# Side-chain replacements in a nanobody against YhbY

The target is the bacterial ribosome assembly RNA-binding protein YhbY: MLTTKQTVKLRSMAMNLKDIFQVGKEGLSHNIIKGIRDAIEAHELVKISVLKTVETPIKEIALDIASQTNSQLVQIIGRNIVLYRASKKRIIKF

The starting binder is a nanobody, numbered sequentially along its chain: QVQLQESGGGLVQAGGSLRLSCAASGSISSGYSRGWYRQAPGKQREFVAISAPKGKYYAGSVKGRFTISRDNAKNTVYLQMNSLEPEDTAVYYCNVRLGVKQYWGQGTQVTVSA

Modelled complex:
Amino acid sequence: MLTTKQTVKLRSMAMNLKDIFQVGKEGLSHNIIKGIRDAIEAHELVKISVLKTVETPIKEIALDIASQTNSQLVQIIGRNIVLYRASKKRIIKF
Amino acid sequence: QVQLQESGGGLVQAGGSLRLSCAASGSISSGYSRGWYRQAPGKQREFVAISAPKGKYYAGSVKGRFTISRDNAKNTVYLQMNSLEPEDTAVYYCNVRLGVKQYWGQGTQVTVSA
């Protein structure tokens, strides 16, 4: 589990990241979940956007994605979701 | 430090094609993703495509029309844009990223006329 200090640092790092992947009307398909998992493995910290046409509340989508990708929800900013999981490469250092 | 330079933008009629290029100033390791983003007037910069180590991924609005590819020998990533629509009009930016390290190009204008 992330400490409060680690979470604050990750939020700071995420400020300048752009989102990748957009969750749209099709929701959390197998393909989008696989793409998010692969991005988390490659980068450890990712930002996902949820299109305005999606009616499901952002908190529900964020928790669902975190669960399906075995990652930690770092932050929700508007319609952007920030996720983190350490990889074997340990790209991000605390 | 990596410097990125986009090229290949321009004016094209709807239904046409363009190929964007992004040359890097030096060798970029295979672990870096390379991607394209765009920003239309009055809108936020949005994801278009990414070539990551494990695969290629596209925004829904461009899937099937745009193709990202790379030439590692030339340190260059490409975006082939087919069946262009006026809604594709934007400044297109190249991005290279590993973890929280990222580099951006200056952008190249793409204008699609009706």

All structures and effects on binding described here come from computation, not from laboratory measurement.

## 1. G55K and R97Y

Applied to the starting design, G55K and R97Y together are predicted to favor binding. In the binder's CDR3, Arg97 lies against target Leu17 and His43 and hydrogen-bonds to the backbone of target Leu45. Tyr97 preserves these contacts and also reaches target Ile20, a suitable neighbor for an aromatic ring. In CDR2, where Gly55 has no steady contact, Lys55 rests against target Lys34 despite their like charges.

The binder's framework also shifts: Tyr37 gives up packing on target Lys18 and engages Ile20, while Phe47 gains a backbone hydrogen bond to target Gln22. Neither replacement can be credited alone. Both enter the baseline, the best design so far, against which each variant is compared.

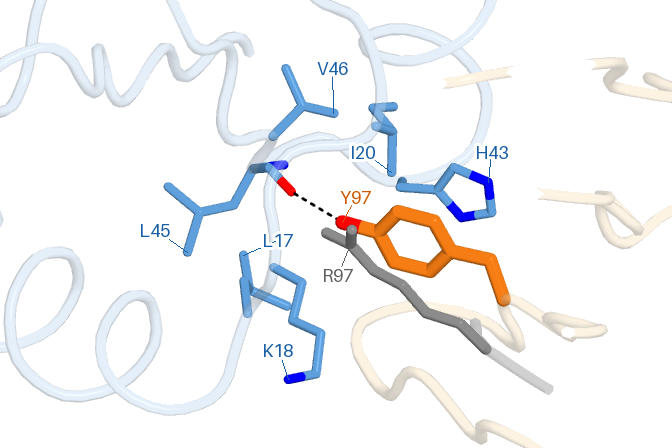
R97Y beside target Leu17, Ile20, His43 and Leu45, with the old side chain gray, the new one orange and target residues blue. Dashes in these pictures mark polar contacts in a single prediction; the text follows the consensus of the predictions, so the two can differ.

## 2. Y97Q

Y97Q weakens predicted binding. Gln97 still touches target His43 but loses the tyrosine's packing against Leu17 and Ile20 and its hydrogen bond to Leu45. Binder Val100 also loses contact with target Ile92. A smaller, polar side chain seems unable to cover this largely hydrophobic patch, and Tyr97 stays.

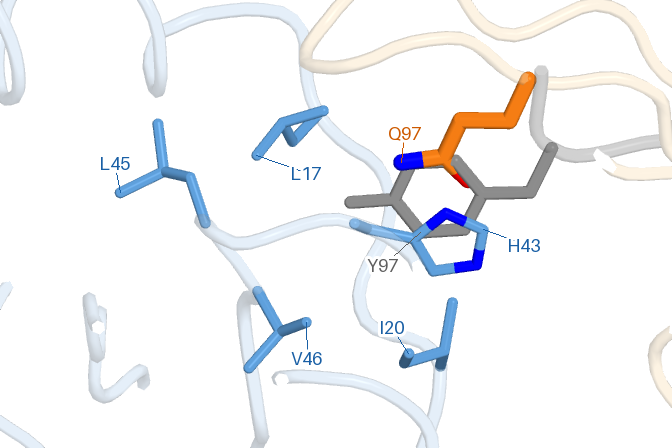
Y97Q near target Leu17, Ile20, His43 and Leu45.

## 3. K55P

With K55P, binding is expected to fall far below the baseline. Lys55 lies against target Lys34, so removing its charge might seem helpful, but the variant has no reliably modelled complex. Proline restricts the backbone and lacks an amide hydrogen, which may distort CDR2. Lys55 is retained.

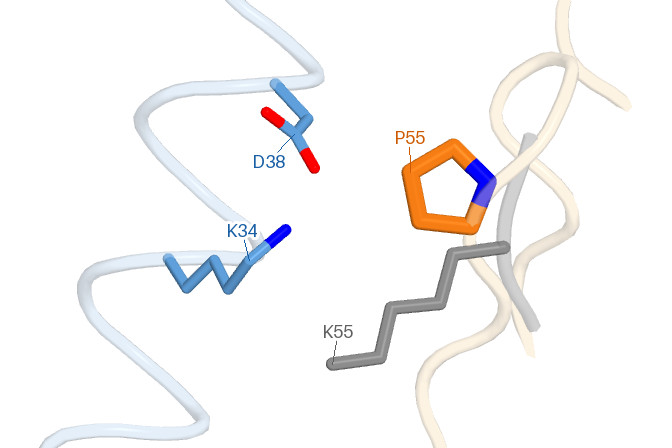
K55P with target Lys34 and Asp38.

## 4. I50L, Y57D and G99F

Think of I50L, Y57D and G99F together as a large predicted downgrade. In the baseline, binder Ile50 touches target Phe21, and Gly99 hydrogen-bonds through its backbone to target His43. Binder Tyr57 covers Lys34, Gly35 and Asp38 on a target helix and hydrogen-bonds to Asp38.

The variant cannot be placed with confidence and is dropped. Asp57 would remove the ring and bring negative charge toward Asp38, although either other replacement could also be responsible.

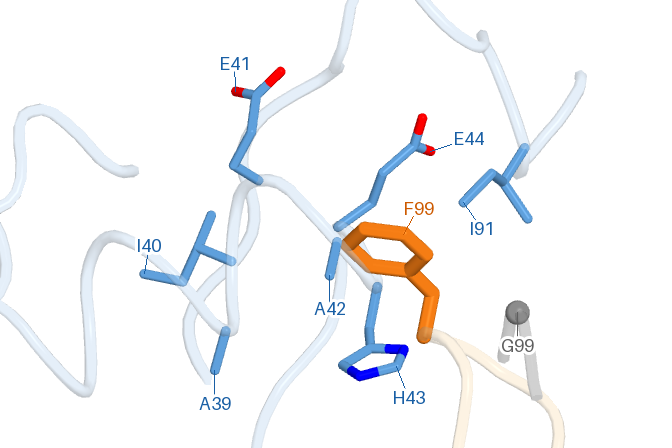
G99F laid onto the baseline's pose, near target Ala42, His43, Glu44 and Ile91.

## 5. I50M and Y57F

In the variant with I50M and Y57F, the binder's predicted hold is much weaker. No dependable binding arrangement emerges, so the baseline stands. Phe57 retains a ring but lacks the hydroxyl that can bond to target Asp38, while Met50 substitutes a flexible chain for the branched one against target Phe21. Their effects cannot be separated.

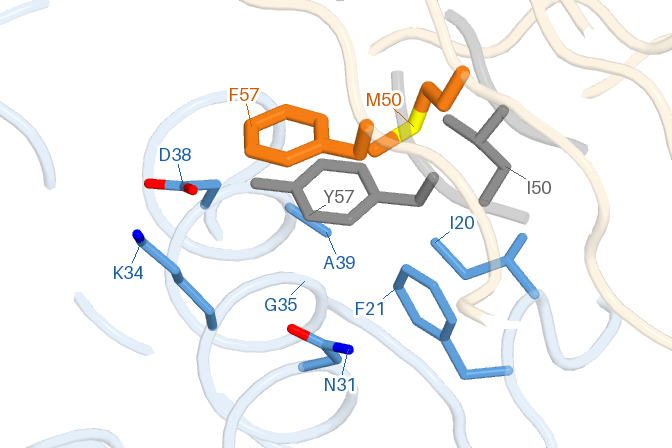
Y57F and I50M near target Ile20, Phe21, Gly35 and Asp38.

## 6. S33K, Y57H and Y97K

Predicted engagement of the target wanes sharply with S33K, Y57H and Y97K. Ser33, in the binder's CDR1, hydrogen-bonds to target His43, and a long lysine may not fit in its place. The other replacements remove the tyrosines facing target Asp38 and Ile20. With no trustworthy structure and several possible causes, the variant is set aside without blame falling on any single position.

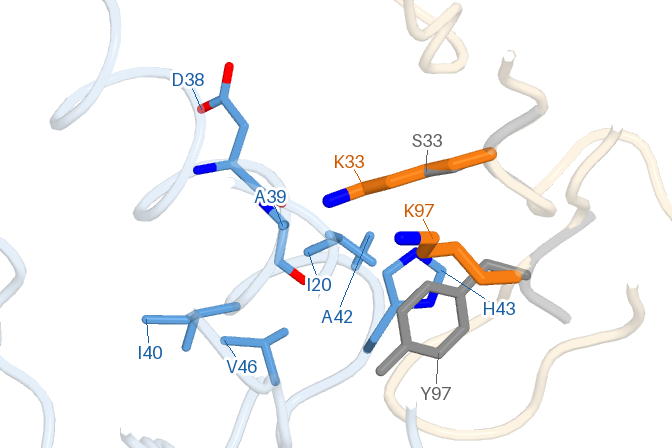
Y97K and S33K laid onto the baseline's pose, near target Ile20, Ala42 and His43.

## 7. K54G

Applied to the baseline, K54G is predicted to be roughly binding-neutral. Neither lysine nor glycine at this CDR2 position makes a lasting contact with the target, which probably explains why the whole side chain is dispensable. With no clear gain, the baseline keeps Lys54.

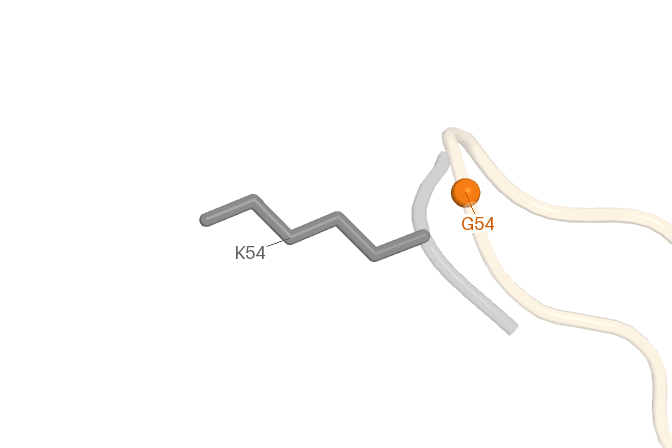
K54G, with no target residue close enough to be drawn.

## 8. R34M, P53R and L98K

R34M, P53R and L98K together greatly improve predicted binding. Pro53 has no steady target contact, whereas Arg53 extends from CDR2 along target Asp38, Glu41 and Ala42 and forms a salt bridge with Asp38. A long, positive side chain complements this acidic helix face.

Binder position 34 in CDR1 remains out of contact, and Lys98 in CDR3 only grazes target His43, where Leu98 has no steady partner. Elsewhere, binder Arg45 and Phe47 gain contacts with target Gln22, and Tyr57 with target Phe21. Arg53 is the likeliest contributor, though this variant does not isolate it. All three replacements join the baseline.

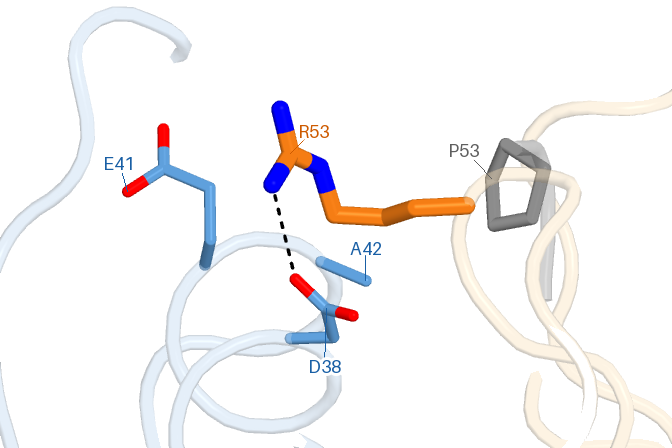
P53R beside target Asp38, Glu41 and Ala42.

## 9. Y58F

With Y58F, binding is expected to drop steeply from the new baseline. Both tyrosine and phenylalanine at this CDR2 position merely brush target Asn31. Binder Lys55 gains a salt bridge to target Asp38, but binder Ser33 loses its packing on target His43, and binder Arg45 its backbone hydrogen bond to target Gln22. The contacts at position 58 do not explain so large an effect. Tyr58 stays.

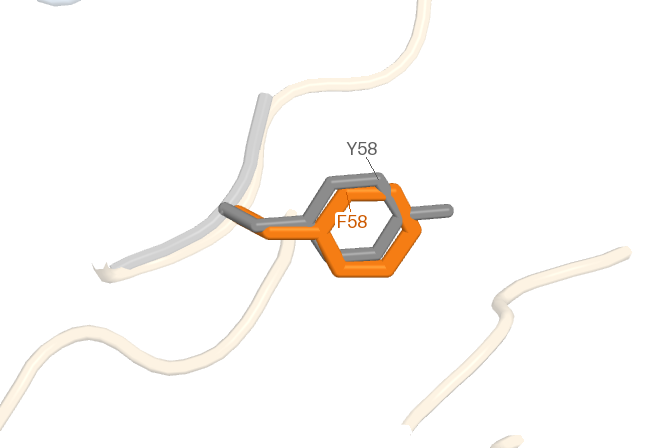
Y58F, with no target residue near enough to appear.

## 10. Y97F

Think of Y97F as an approximately neutral replacement for predicted binding. Phe97 packs against target Leu17, Ile20 and His43 just as tyrosine does, but makes no hydrogen bond to the Leu45 backbone. Taken with Y97Q, this suggests that the ring matters more than the hydroxyl. The baseline keeps Tyr97.

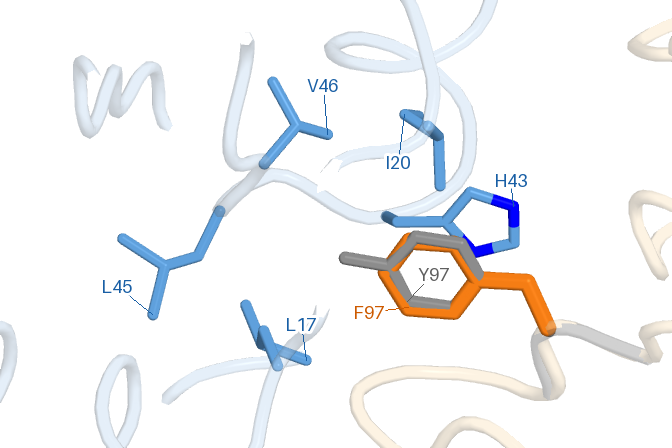
Y97F among target Leu17, Ile20, His43 and Leu45.

## 11. I50M, Y57L and G99R

In the variant with I50M, Y57L and G99R, the modelled hold on the target is far weaker. Met50 keeps the contact with target Ile20 but loses Phe21. Leu57 still touches target Phe21 and Gly35 and adds Ile32, but loses Lys34 and Asp38, including the hydrogen bond. Arg99 preserves the backbone bond to target His43 and reaches Ile91.

Binder Tyr37 also slips from target Ile20 toward Lys18 and Asp19. The new contacts apparently fail to offset the losses, and none of these replacements is kept.

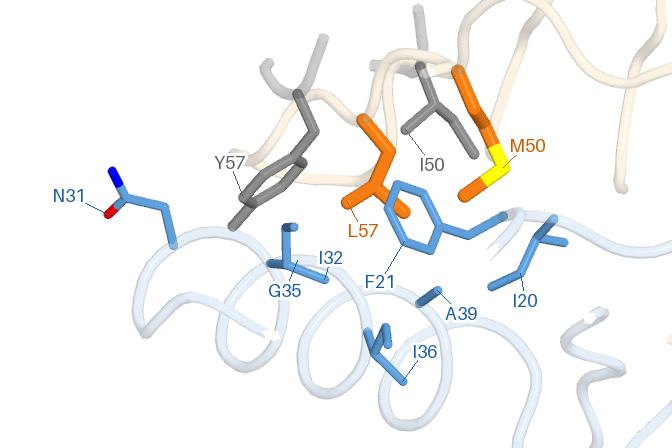
Y57L and I50M near target Ile20, Phe21, Ile32 and Gly35.

## 12. V100L

Predicted engagement falls away steeply with V100L. Val100 in CDR3 sits against target Met13 and Ile92, and the leucine variant yields no reliable complex. Leucine is also hydrophobic, but it is longer and branches farther from the backbone, so the site may be selective for shape. Val100 remains.

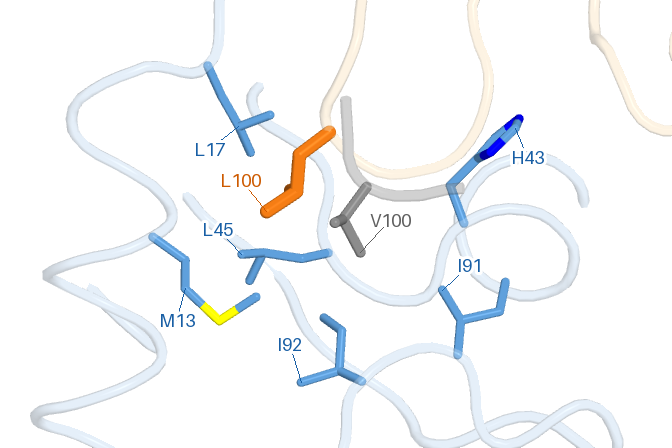
V100L near target Met13, Leu17, Ile91 and Ile92.

## 13. S33R, K55R and Y57F

Applied to the baseline, S33R, K55R and Y57F are predicted to disfavor binding strongly. Arg55 conserves the charge of a lysine that only skims target Asp38. Arg33, however, puts a bulky group where serine fits against target His43, and Phe57 cannot supply tyrosine's hydrogen bond to Asp38. These are possible causes only, since the variant's position on the target is uncertain. It is discarded.

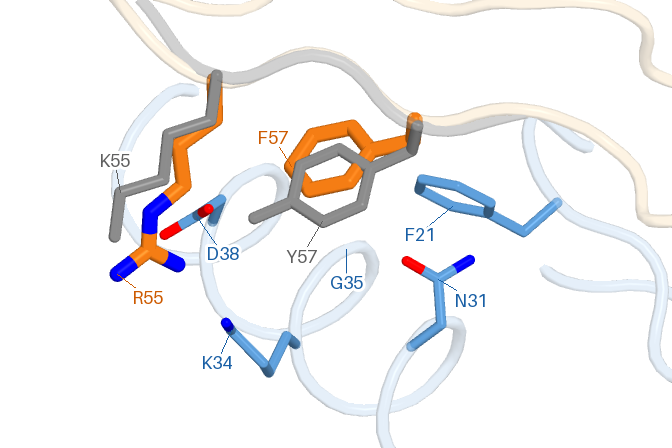
Y57F and K55R laid onto the baseline's pose, near target Phe21, Lys34, Gly35 and Asp38.

## 14. R53Y

R53Y greatly weakens predicted binding. Tyr53 makes no persistent target contact, so the salt bridge to Asp38 and the packing along Asp38, Glu41 and Ala42 disappear. Binder Arg45 and Phe47 also lose contacts with target Gln22. This single replacement supports the importance of Arg53, which is retained, and suggests that bulk cannot substitute for its charge and reach.

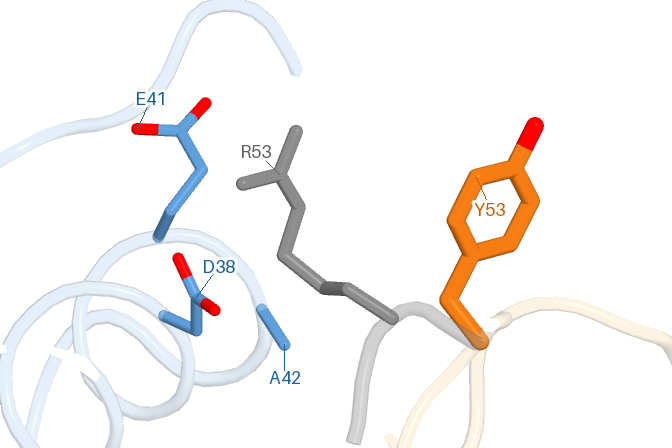
R53Y beside target Asp38, Glu41 and Ala42.

## 15. Y97Q

When Y97Q is made in the present baseline, binding is expected to decrease sharply. This time no credible complex is obtained. Even with Arg53 in place, the binder appears to depend on a ring against target Leu17, Ile20 and His43, and Tyr97 again stays.

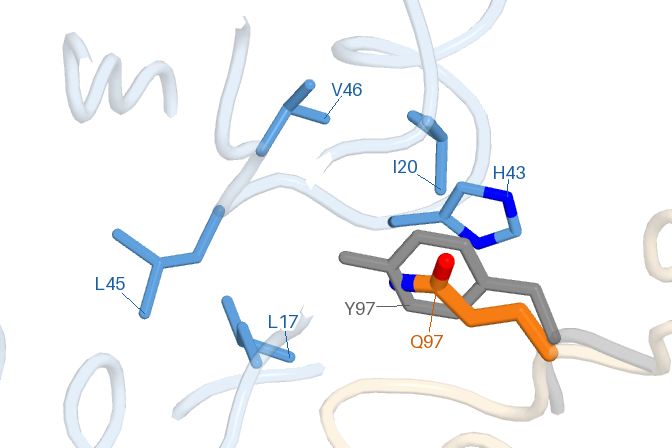
Y97Q with target Leu17, Ile20, His43 and Val46.

## 16. S33Y and Y58S

Think of S33Y with Y58S as a major downgrade to predicted binding. The first enlarges the small serine against target His43, and the second removes a ring lying marginally near target Asn31. Crowding at binder position 33 or lost support for CDR2 could be responsible, but there is no dependable structure to distinguish them. The baseline is unchanged.

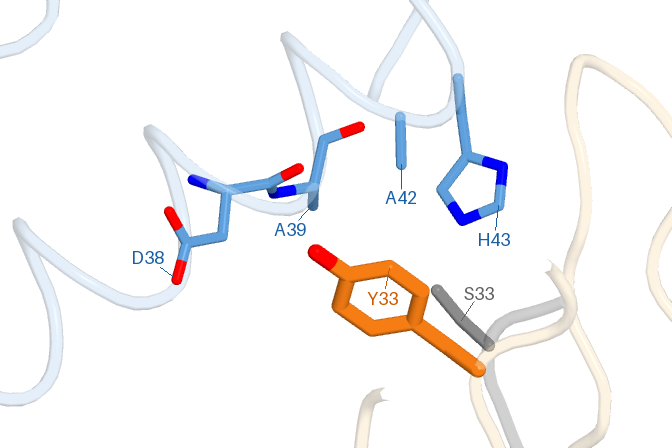
S33Y near target Asp38, Ala39, Ala42 and His43.

## 17. A52V

In the A52V variant, the binder's predicted hold is stronger. Ala52 in CDR2 scarcely reaches target Asp38, whereas Val52 packs against it. The added methyl groups probably fill a small gap beside the helix, and no other contact change is evident. Val52 enters the baseline.

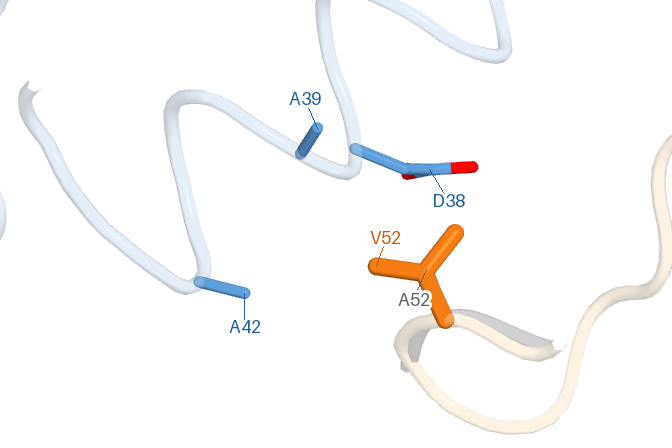
A52V beside target Asp38, Ala39 and Ala42.

## 18. G31D, V52L and Y97L

Modelled engagement declines greatly with G31D, V52L and Y97L. Asp31 in CDR1 forms a salt bridge to target Lys89, where glycine has no steady contact. Leu52 touches target Ala39 as well as Asp38, but neighboring binder Arg53 loses its packing on Asp38. Leu97 retains only target His43, giving up Leu17, Ile20 and the bond to Leu45.

That pattern resembles Gln97 and may outweigh the new salt bridge, although the replacements are not tested separately. None is adopted.

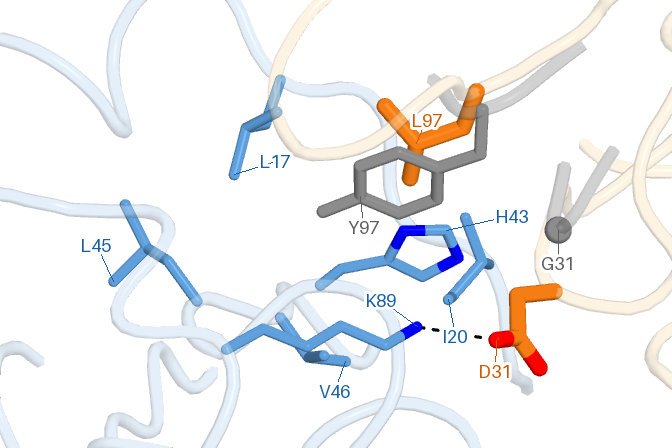
Y97L and G31D with target Leu17, Ile20, His43 and Lys89.

## 19. S33T, V52A and G99I

Applied to the baseline, S33T, V52A and G99I are predicted to disfavor binding heavily. V52A reverses the favorable replacement against target Asp38. Thr33 and Ile99 introduce branching at positions that hydrogen-bond to target His43, possibly crowding it. The complex cannot be modelled reliably, so their shares remain unknown and the baseline stands.

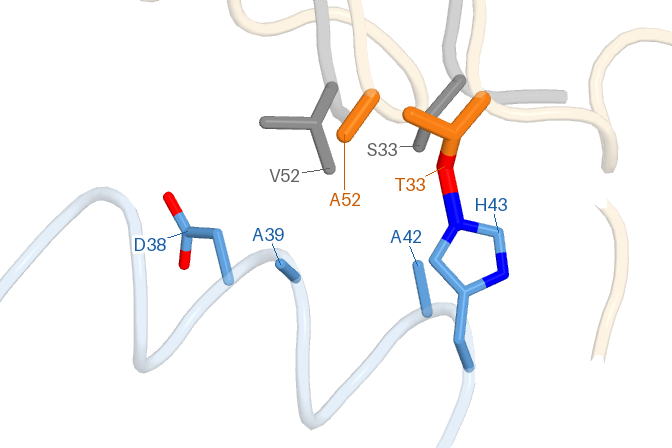
S33T and V52A near target Asp38, Ala39, Ala42 and His43.

## The resulting design

The best design overall is the variant from section 17: QVQLQESGGGLVQAGGSLRLSCAASGSISSGYSMGWYRQAPGKQREFVAISVRKKKYYAGSVKGRFTISRDNAKNTVYLQMNSLEPEDTAVYYCNVYKGVKQYWGQGTQVTVSA

It carries R34M, A52V, P53R, G55K, R97Y and L98K. Its interface is modelled with confidence, and its predicted binding is far better than that of the starting nanobody.

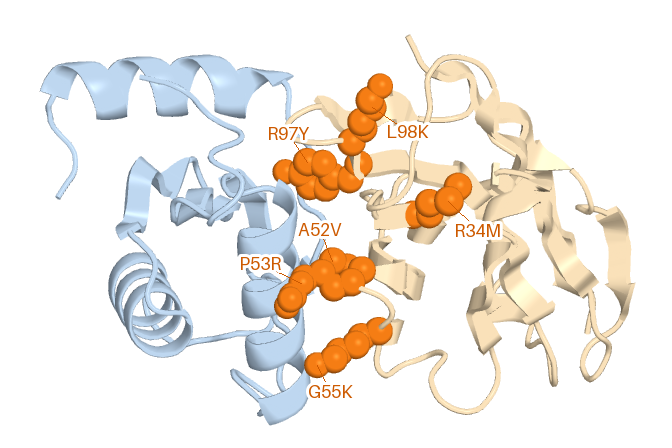
The whole final complex, with the target pale blue, the binder pale orange and side chains that differ from the start as orange spheres.

## What the predictions favor against YhbY

On the target helix around Asp38, the predictions favor a long, positive Arg53 for the salt bridge and a compact Val52 for packing. Tyr57 adds a ring and a hydrogen bond there, with Ile50 against target Phe21. Every variant altering binder position 50 or 57 fares poorly, though always with other replacements present.

The patch formed by target Leu17, Ile20 and His43 favors an aromatic ring at binder position 97, either tyrosine or phenylalanine. Target Met13 and Ile92 prefer Val100 to leucine. Small Ser33 and Gly99 are the safest choices beside target His43, although that evidence also comes from combined replacements. The binder's framework residues Tyr37, Arg45, Phe47 and Trp104, never varied, complete the interface along target Lys18 to Gln22.

Binder position 54 tolerates losing its side chain, but sparse contact does not guarantee freedom, as Tyr58 shows. The predictions argue against removing the ring at binder position 97, exchanging Arg53 for tyrosine, placing proline at 55, or assuming that replacements as conservative as Y58F and V100L are harmless.